Researcher: The target is a thiol peroxidase, an atypical 2-Cys peroxiredoxin from Burkholderiales. What is the binding site like?

Modeller: It is mostly loops, flanked by a few helix and strand residues, and it mixes hydrophobic side chains with polar and charged ones. All structures and binding effects here come from computational prediction, not laboratory measurement.

Researcher: The target sequence is: MTRLTLKGTPVYTEGHLPVVGHEAPKFTLTGKDLVDVGLEQFGMQRKLLNIVPSLEMPTCAASLRRFNDHARQTPGTVVLSISHDLPFATQSRIDAAQLDRVVALSLFRSPHFARAYGVDIVSGPLKGLTARAVLVLDGHNRVLHAQLVREITDEPDYALAAAALTRSC

The starting design, a helical minibinder of 83 residues, is: GEAELDRHAASVINTFWLAIEPANGGTEDDYFVFARDPRARRLARRWVRGVLGDDPDLREAERASRELRRYIAEFAERRRRAR

Backbone model:
């Protein structure tokens, strides 16, 4: 178990994030129009996985805008918004904020993702949702950067994530 | 405000249903009925207020989430039996 906090209160997850340098676990998530979307569909793009408990939490929504802005400046990149939220609820937020580098992906038909990525919350008020994590994958889906956000209301390290998106290797 | 709280609550209901629906045998049709349920909305409002409110109360939020998860399971079971 990994110990995190929600406003200082202990929150526990099971498993471990994918390790930098390793191939990320494959997944099939649910996109807009309830279509299955596999990791392979993003090809050789670098992928930023923005894993959040829900975009209804304000700092989670703020992260999405920040990551979209950076992806606009970095050709060949895409942001994957990953949560249990409905894909069209996430898409509505994306459209309203004009986040043109973000793809809405839902965990709703993908029961294994949260454990495979070590983000399944098993205690407290967020039990059943995911922790906050940011991963950056290269074109071959190897992990360049992985951060589990220790205090769930804190923002992730944007500079490290951005550096991983632009890194030449 | 109360309107913003209601919008958050409706969205939170969706998120919690989707997080546990496969384990409880619920269907997509059951989800759409559940999303408008007054009790589900009241539980979600308690959770939103406890986590996101001006005066957070994480113990109350945990109670609300536990009650909501239990209610989701009960609701899905009742819908399955009615088929």
């Amino acid at each position: 178990m990994t110990r995190l906090t929600l406003k200082g209160t202990p929150v526990y997850t099971e498993g471990h994030l994918p390790v930098v340098g390793h191939e990320a676990p494959k997944f099939t998530l649910t996109g807009k129009d309830l279509v299955d979307v596999g990791l392979e569909q993003f090809g050789m793009q670098r992928k930023l996985l923005n894993i959040v408990p829900s975009l209804e939490m304000p700092t989670c929504a703020a992260s999405l805008r920040r990551f979209n802005d950076h992806a606009r400046q970095t050709p060949g990149t895409v942001v994957l918004s990953i949560s249990h939220d409905l894909p069209f609820a996430t898409q509505s937020r994306i459209d309203a904020a004009q986040l043109d580098r973000v793809v809405a992906l839902s965990l709703f038909r993908s029961p294994h993702f949260a454990r495979a990525y070590g983000v399944d919350i098993v205690s407290g008020p967020l039990k059943g949702l995911t922790a906050r994590a940011v991963l950056v994958l290269d074109g071959h889906n190897r992990v360049l950067h992985a951060q589990l956000v220790r205090e769930i209301t804190d923002e992730p390290d944007y500079a490290l994530a951005a550096a991983a998106l632009t890194r030449s290797c | 405000g109360e309107a913003e709280l209601d919008r958050h609550a409706a969205s939170v209901i969706n998120t919690f249903w989707l997080a546990i629906e496969p384990a409880n045998g619920g269907t997509e049709d059951d989800y759409f009925v559940f999303a408008r349920d007054p009790r589900a909305r009241r539980l979600a409002r308690r959770w939103v207020r406890g986590v996101l409110g001006d005066d957070p109360d994480l113990r109350e939020a945990e109670r609300a989430s536990r009650e909501l998860r239990r209610y989701i399971a009960e609701f899905a079971e009742r819908r399955r039996r009615a088929r």

In the binder's third helix, Trp47 lies against target Leu126 and hydrogen-bonds to the Pro125 backbone. Does Trp47 to Val leave the binder with a better or worse hold on the target?

Modeller: Worse, by prediction. The candidate has no reliable placement on the target, so its contacts are unknown. Valine is probably too short to fill the space, and its side chain cannot donate that hydrogen bond.

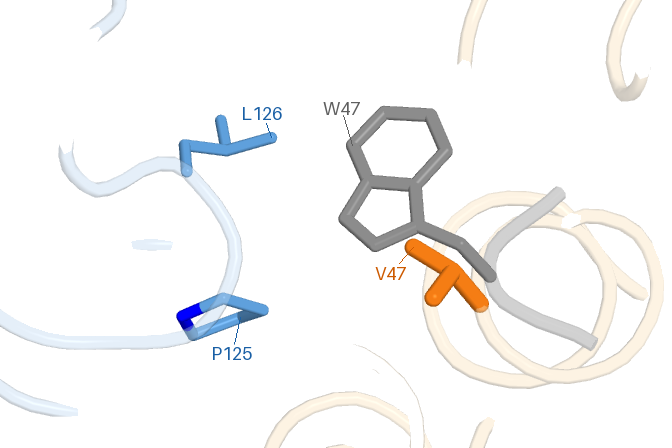
Binder Trp47 to Val, with the old side chain gray, the new one orange, and target Pro125 and Leu126 blue. Dashes in these pictures mark polar contacts in a single prediction; the discussion ignores those that don't recur across predictions.

Researcher: Arg69, in the binder's fourth helix, rests against target Lys127 although both are positive. How does Arg69 to Lys compare with the running best?

Modeller: Its predicted affinity falls short of the starting design's. No dependable bound arrangement emerges, so the cause is unclear.

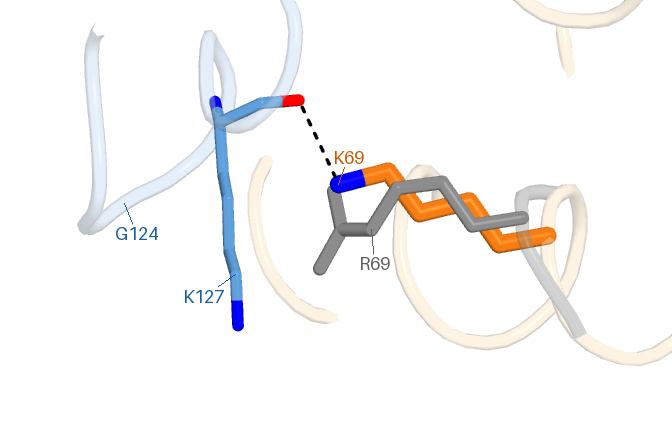
Binder Arg69 to Lys, beside target Gly124 and Lys127.

Researcher: The backbone of binder Val51, in the third helix, hydrogen-bonds to target Lys7, while Ser65, in the fourth, touches target Pro125. Is pairing Val51 to Phe with Ser65 to Thr harmful or helpful?

Modeller: Harmful to the modelled complex, whose geometry becomes uncertain. Both swaps add bulk and might crowd the interface, but neither can be blamed individually.

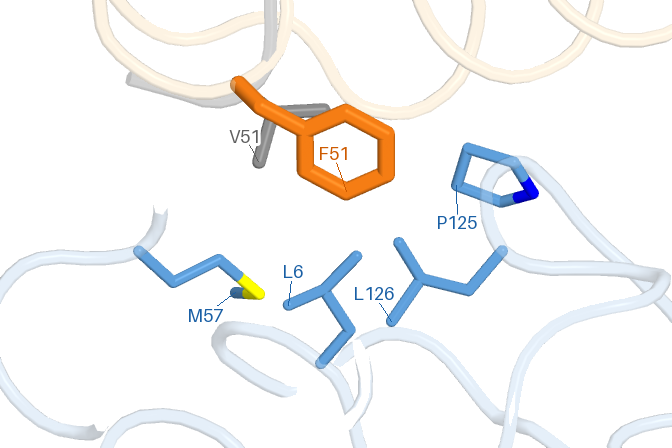
Binder Val51 to Phe, overlaid on the earlier design's pose, with target Leu6, Met57, Pro125 and Leu126.

Researcher: Return to binder Trp47, against target Pro125 and Leu126. What does Trp47 to Met do to affinity?

Modeller: Predicted affinity decreases, again without a trustworthy placement. A flexible hydrophobic chain apparently cannot replace the broad ring and its hydrogen bond.

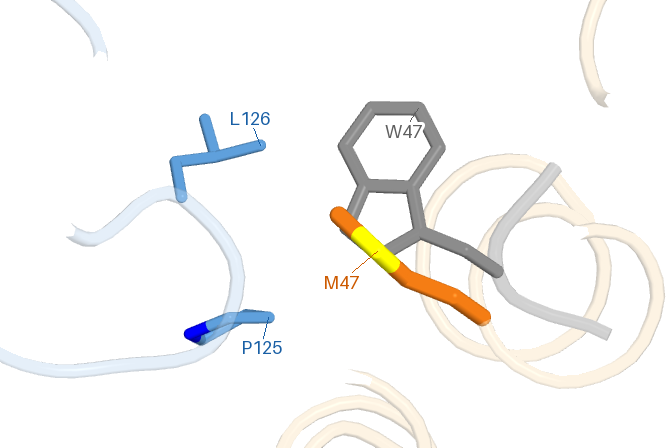
Binder Trp47 to Met, beside target Pro125 and Leu126.

Researcher: Leu18, in the binder's first helix, contacts target Leu86 and Phe108. Is binding better or worse with Leu18 to Ser?

Modeller: Far better in the prediction, and this becomes the running best. Ser18 hydrogen-bonds to both the backbone and side chain of target His84, and nestles against His84 and Phe108. Binder Val12 and Thr15 gain packing with target Glu56 and Asp85, respectively. A small hydroxyl-bearing residue probably lets the helix settle closer while satisfying polar groups that leucine cannot.

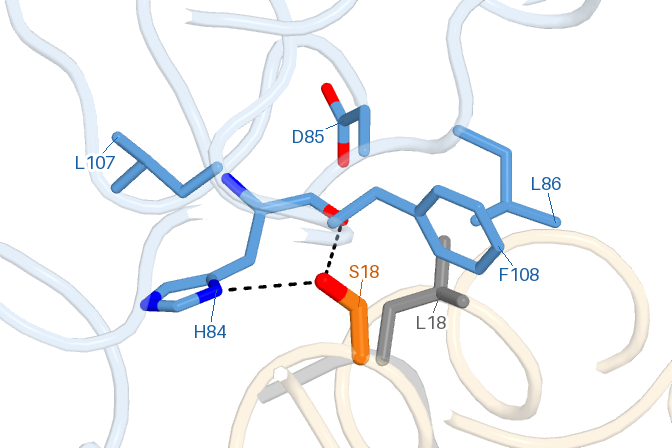
Binder Leu18 to Ser, among target His84, Asp85, Leu86 and Phe108.

Researcher: With Ser18 in place, binder Trp47 still meets target Leu126 and the Pro125 backbone. How does Trp47 to Phe compare?

Modeller: It falls far short of the running best in computed affinity. Phenylalanine touches both target residues but loses the hydrogen bond. Distant contacts also go, including binder Ser18's bond to the target His84 side chain. Valine, methionine and phenylalanine all lack tryptophan's ring NH and are smaller, so the donor, the size or both may matter.

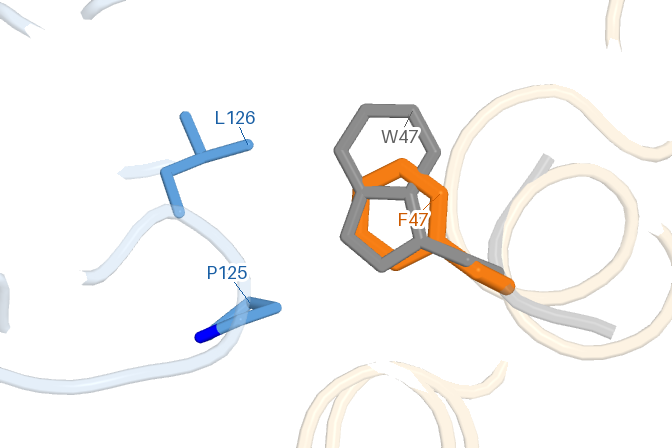
Binder Trp47 to Phe, beside target Pro125 and Leu126.

Researcher: Binder His8, in the first helix, hydrogen-bonds to target Glu56. Glu28, in the second, has no consistent partner in the running best. Do His8 to Lys and Glu28 to Leu together help or harm?

Modeller: They help, according to the prediction, and both are carried forward. Leu28 reaches a hydrophobic patch of target Leu34, Leu86, Phe88 and Phe108. Lys8 leans on target Glu56, which gains a salt bridge to binder Arg7, though that arginine also nears the target's positive Arg93. Binder Asn14 adds a hydrogen bond to the target Leu86 backbone, while Ser18 keeps only its backbone bond to target His84. Covering the patch and pairing the charge could each contribute, but the swaps' effects cannot be separated.

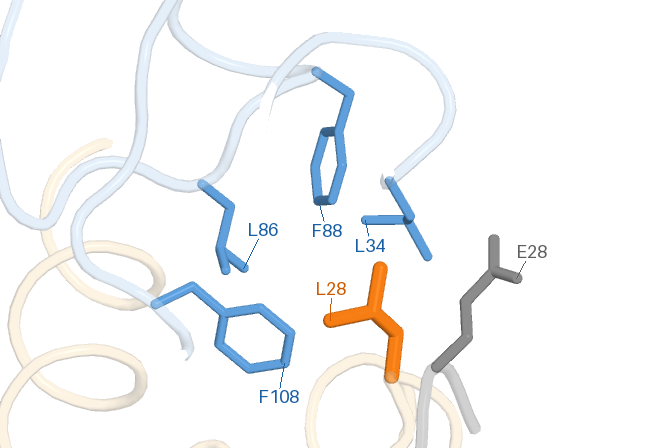
Binder Glu28 to Leu, with target Leu34, Leu86, Phe88 and Phe108.

Researcher: Glu62, in the binder's fourth helix, lies along target Gly124 and Pro125. Evaluate Glu62 to Thr.

Modeller: There is no discernible effect on predicted affinity, so Glu62 stays. Threonine touches the same residues, suggesting that this contact does not need a negative charge.

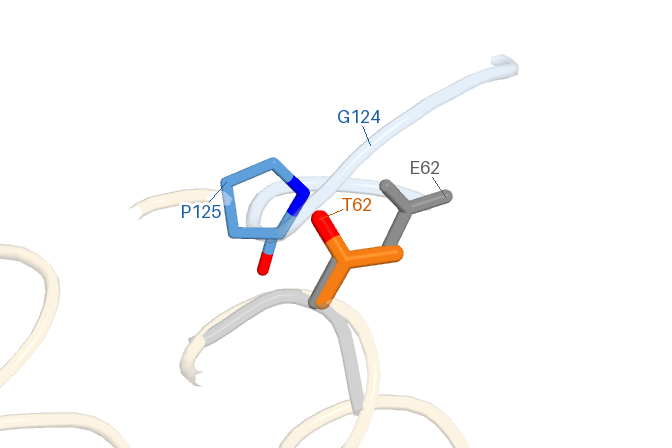
Binder Glu62 to Thr, beside target Gly124 and Pro125.

Researcher: Binder Ser18 now bonds to the target His84 backbone and sits among His84, Leu86 and Phe108. With Ser18 to Glu, does the candidate bind the target better or worse than the running best?

Modeller: Far worse, as modelled. Glutamate retains only the Phe108 contact. Binder Asn14 and Thr15 lose hydrogen bonds to target Leu86 and Ser54, respectively, although binder Lys8 gains a salt bridge with target Glu56. Like leucine, glutamate is probably too large here, and it also brings charge into partly hydrophobic surroundings.

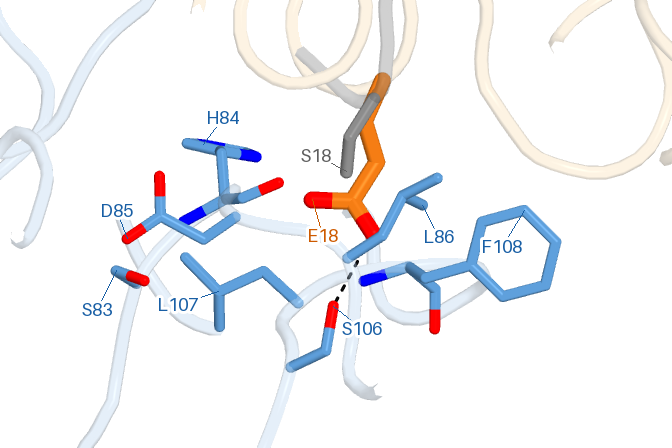
Binder Ser18 to Glu, among target His84, Asp85, Leu86, Ser106 and Phe108.

Researcher: Binder Leu28 covers target Leu34, Leu86, Phe88 and Phe108. How does Leu28 to Ile measure up?

Modeller: It closely matches the running best in predicted affinity, and Leu28 is retained. Isoleucine misses Leu34 but reaches the rest of the patch, which seems to accept either hydrophobic shape.

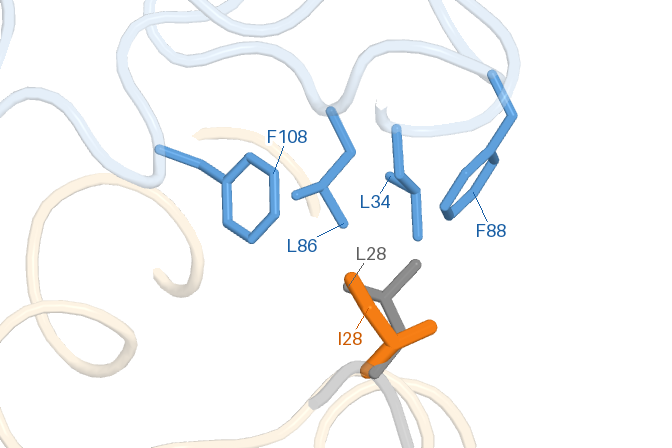
Binder Leu28 to Ile, with target Leu34, Leu86, Phe88 and Phe108.

Researcher: Binder Arg69 still rests against target Lys127. Is Arg69 to Lys harmful or helpful in the present running best?

Modeller: Roughly neutral in the prediction, so Arg69 stays. Lysine hydrogen-bonds to the target Lys127 backbone, while binder Ser65 loses its hydrogen bond and packing with target Pro125, perhaps an even trade. The same swap hurts the starting design, so a better-anchored interface may be more forgiving.

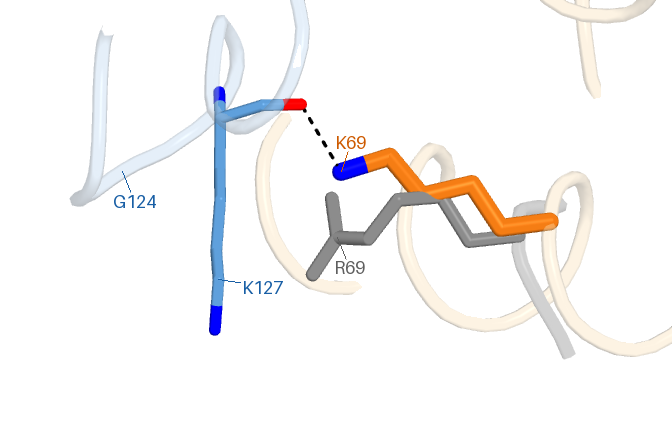
Binder Arg69 to Lys, near target Gly124 and Lys127.

Researcher: In the binder's fourth helix, Ala61 only grazes target Pro125, and Arg69 contacts target Lys127. What is the effect of Ala61 to Val with Arg69 to His?

Modeller: Computed affinity drops sharply. Val61 sits against Pro125, and His69 touches Lys127 and hydrogen-bonds to its backbone. These contacts do not explain the loss, which could come from either swap or both.

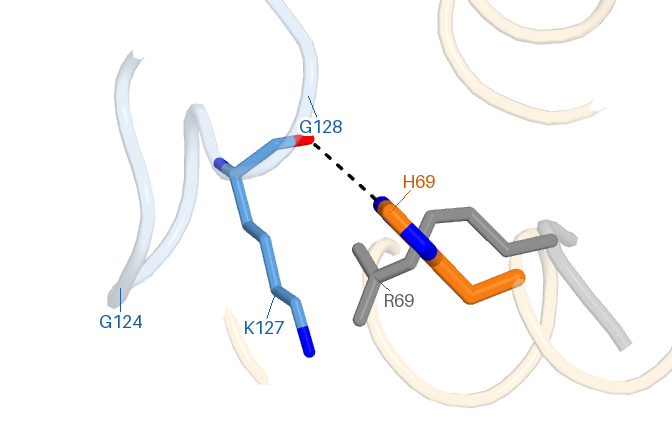
Binder Arg69 to His, with target Gly124, Lys127 and Gly128.

Researcher: Take binder Glu62 again, alongside target Gly124 and Pro125. Is binding better or worse with Glu62 to Leu?

Modeller: Neither; predicted binding looks about equal, and Glu62 remains. Leucine keeps the same partners, as threonine does, so extra hydrophobicity appears to bring no net benefit here.

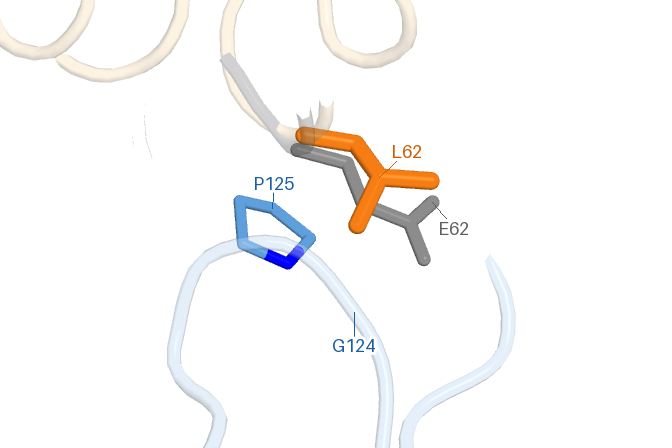
Binder Glu62 to Leu, beside target Gly124 and Pro125.

Researcher: Phe32, in the binder's second helix, contacts target Phe88. How does the Phe32 to Tyr candidate compare?

Modeller: Its expected affinity is about level with the running best, which keeps Phe32. Tyrosine only brushes Phe88, suggesting that close packing here is a minor contributor.

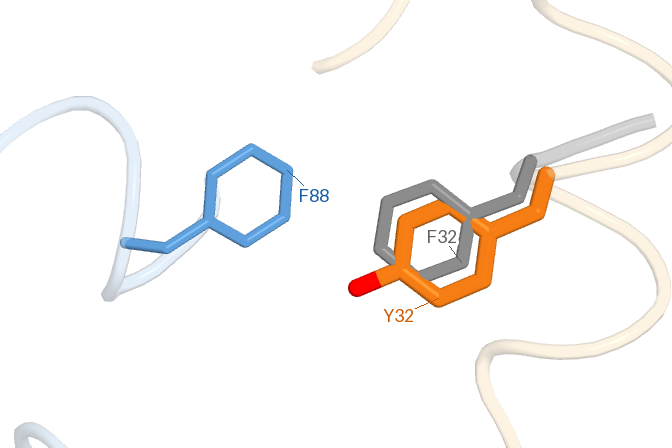
Binder Phe32 to Tyr, beside target Phe88.

Researcher: Glu21, in the binder's first helix, makes only glancing contact with target Phe108. Does Glu21 to Ala harm or help the complex?

Modeller: It is predicted to help, giving a new running best. Ala21 has no persistent target contact itself. Binder Thr15, Pro22 and Ala61 gain packing with target Leu129, Phe108 and Pro125, respectively, while binder Leu28 loses Phe108. Those gains also appear in neutral candidates, so they hardly settle the cause. Removing a charge beside the hydrophobic patch is one plausible reason.

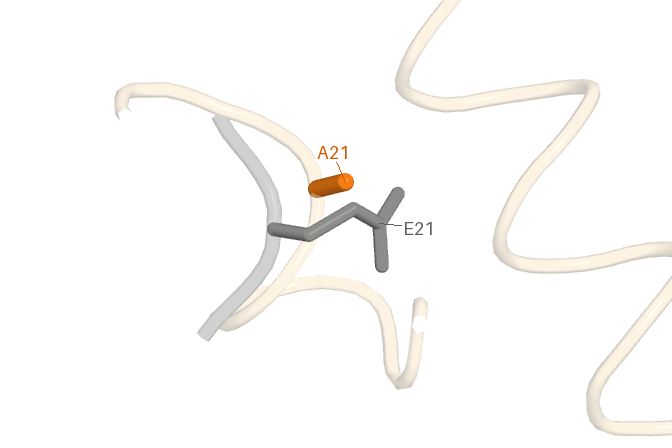
Binder Glu21 to Ala, with no target residue near enough to be drawn.

Researcher: Which design is best overall?

Modeller: The one combining His8 to Lys, Leu18 to Ser, Glu21 to Ala and Glu28 to Leu. It is predicted to bind far better than the start, with a confidently modelled interface.

Its sequence is: GEAELDRKAASVINTFWSAIAPANGGTLDDYFVFARDPRARRLARRWVRGVLGDDPDLREAERASRELRRYIAEFAERRRRAR

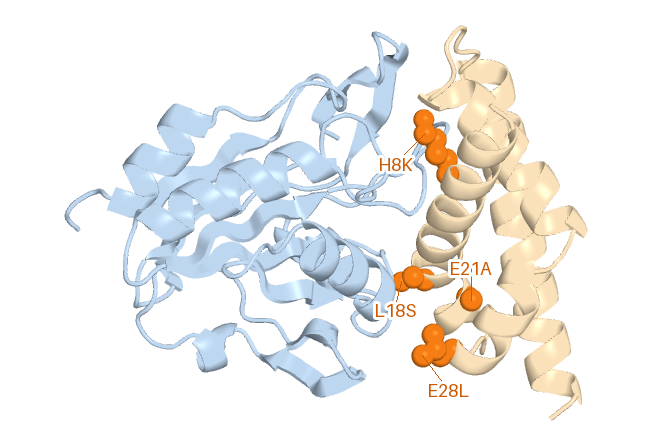
The whole final complex, with the target pale blue, the binder pale orange, and side chains that differ from the start as orange spheres.

Researcher: What does this target want from a binder?

Modeller: The predictions favor a first helix that pairs with the target's polar groups. Binder Arg7 and Ser11 engage target Glu56, Asn14 bonds to the target Leu86 backbone, and Thr15 bonds to target Ser54 and Asp85, though none of these is varied. Most clearly, binder position 18 suits a small, polar serine facing target His84, and leucine or glutamate should be avoided there.

They also favor tryptophan at binder position 47, covering target Leu126 and bonding to the Pro125 backbone, over every smaller hydrophobic replacement tried. Leucine or isoleucine at binder position 28 suits the patch around target Leu86 and Phe88, although the gain is seen only alongside Lys8. Alanine is preferred to glutamate at binder position 21.

Binder position 62 tolerates varied side chains, position 32 accepts phenylalanine or tyrosine, and position 69 accepts lysine only in the improved background. The predictions argue against the binder pairs Phe51 with Thr65 and Val61 with His69, both of which add bulk near target Pro125.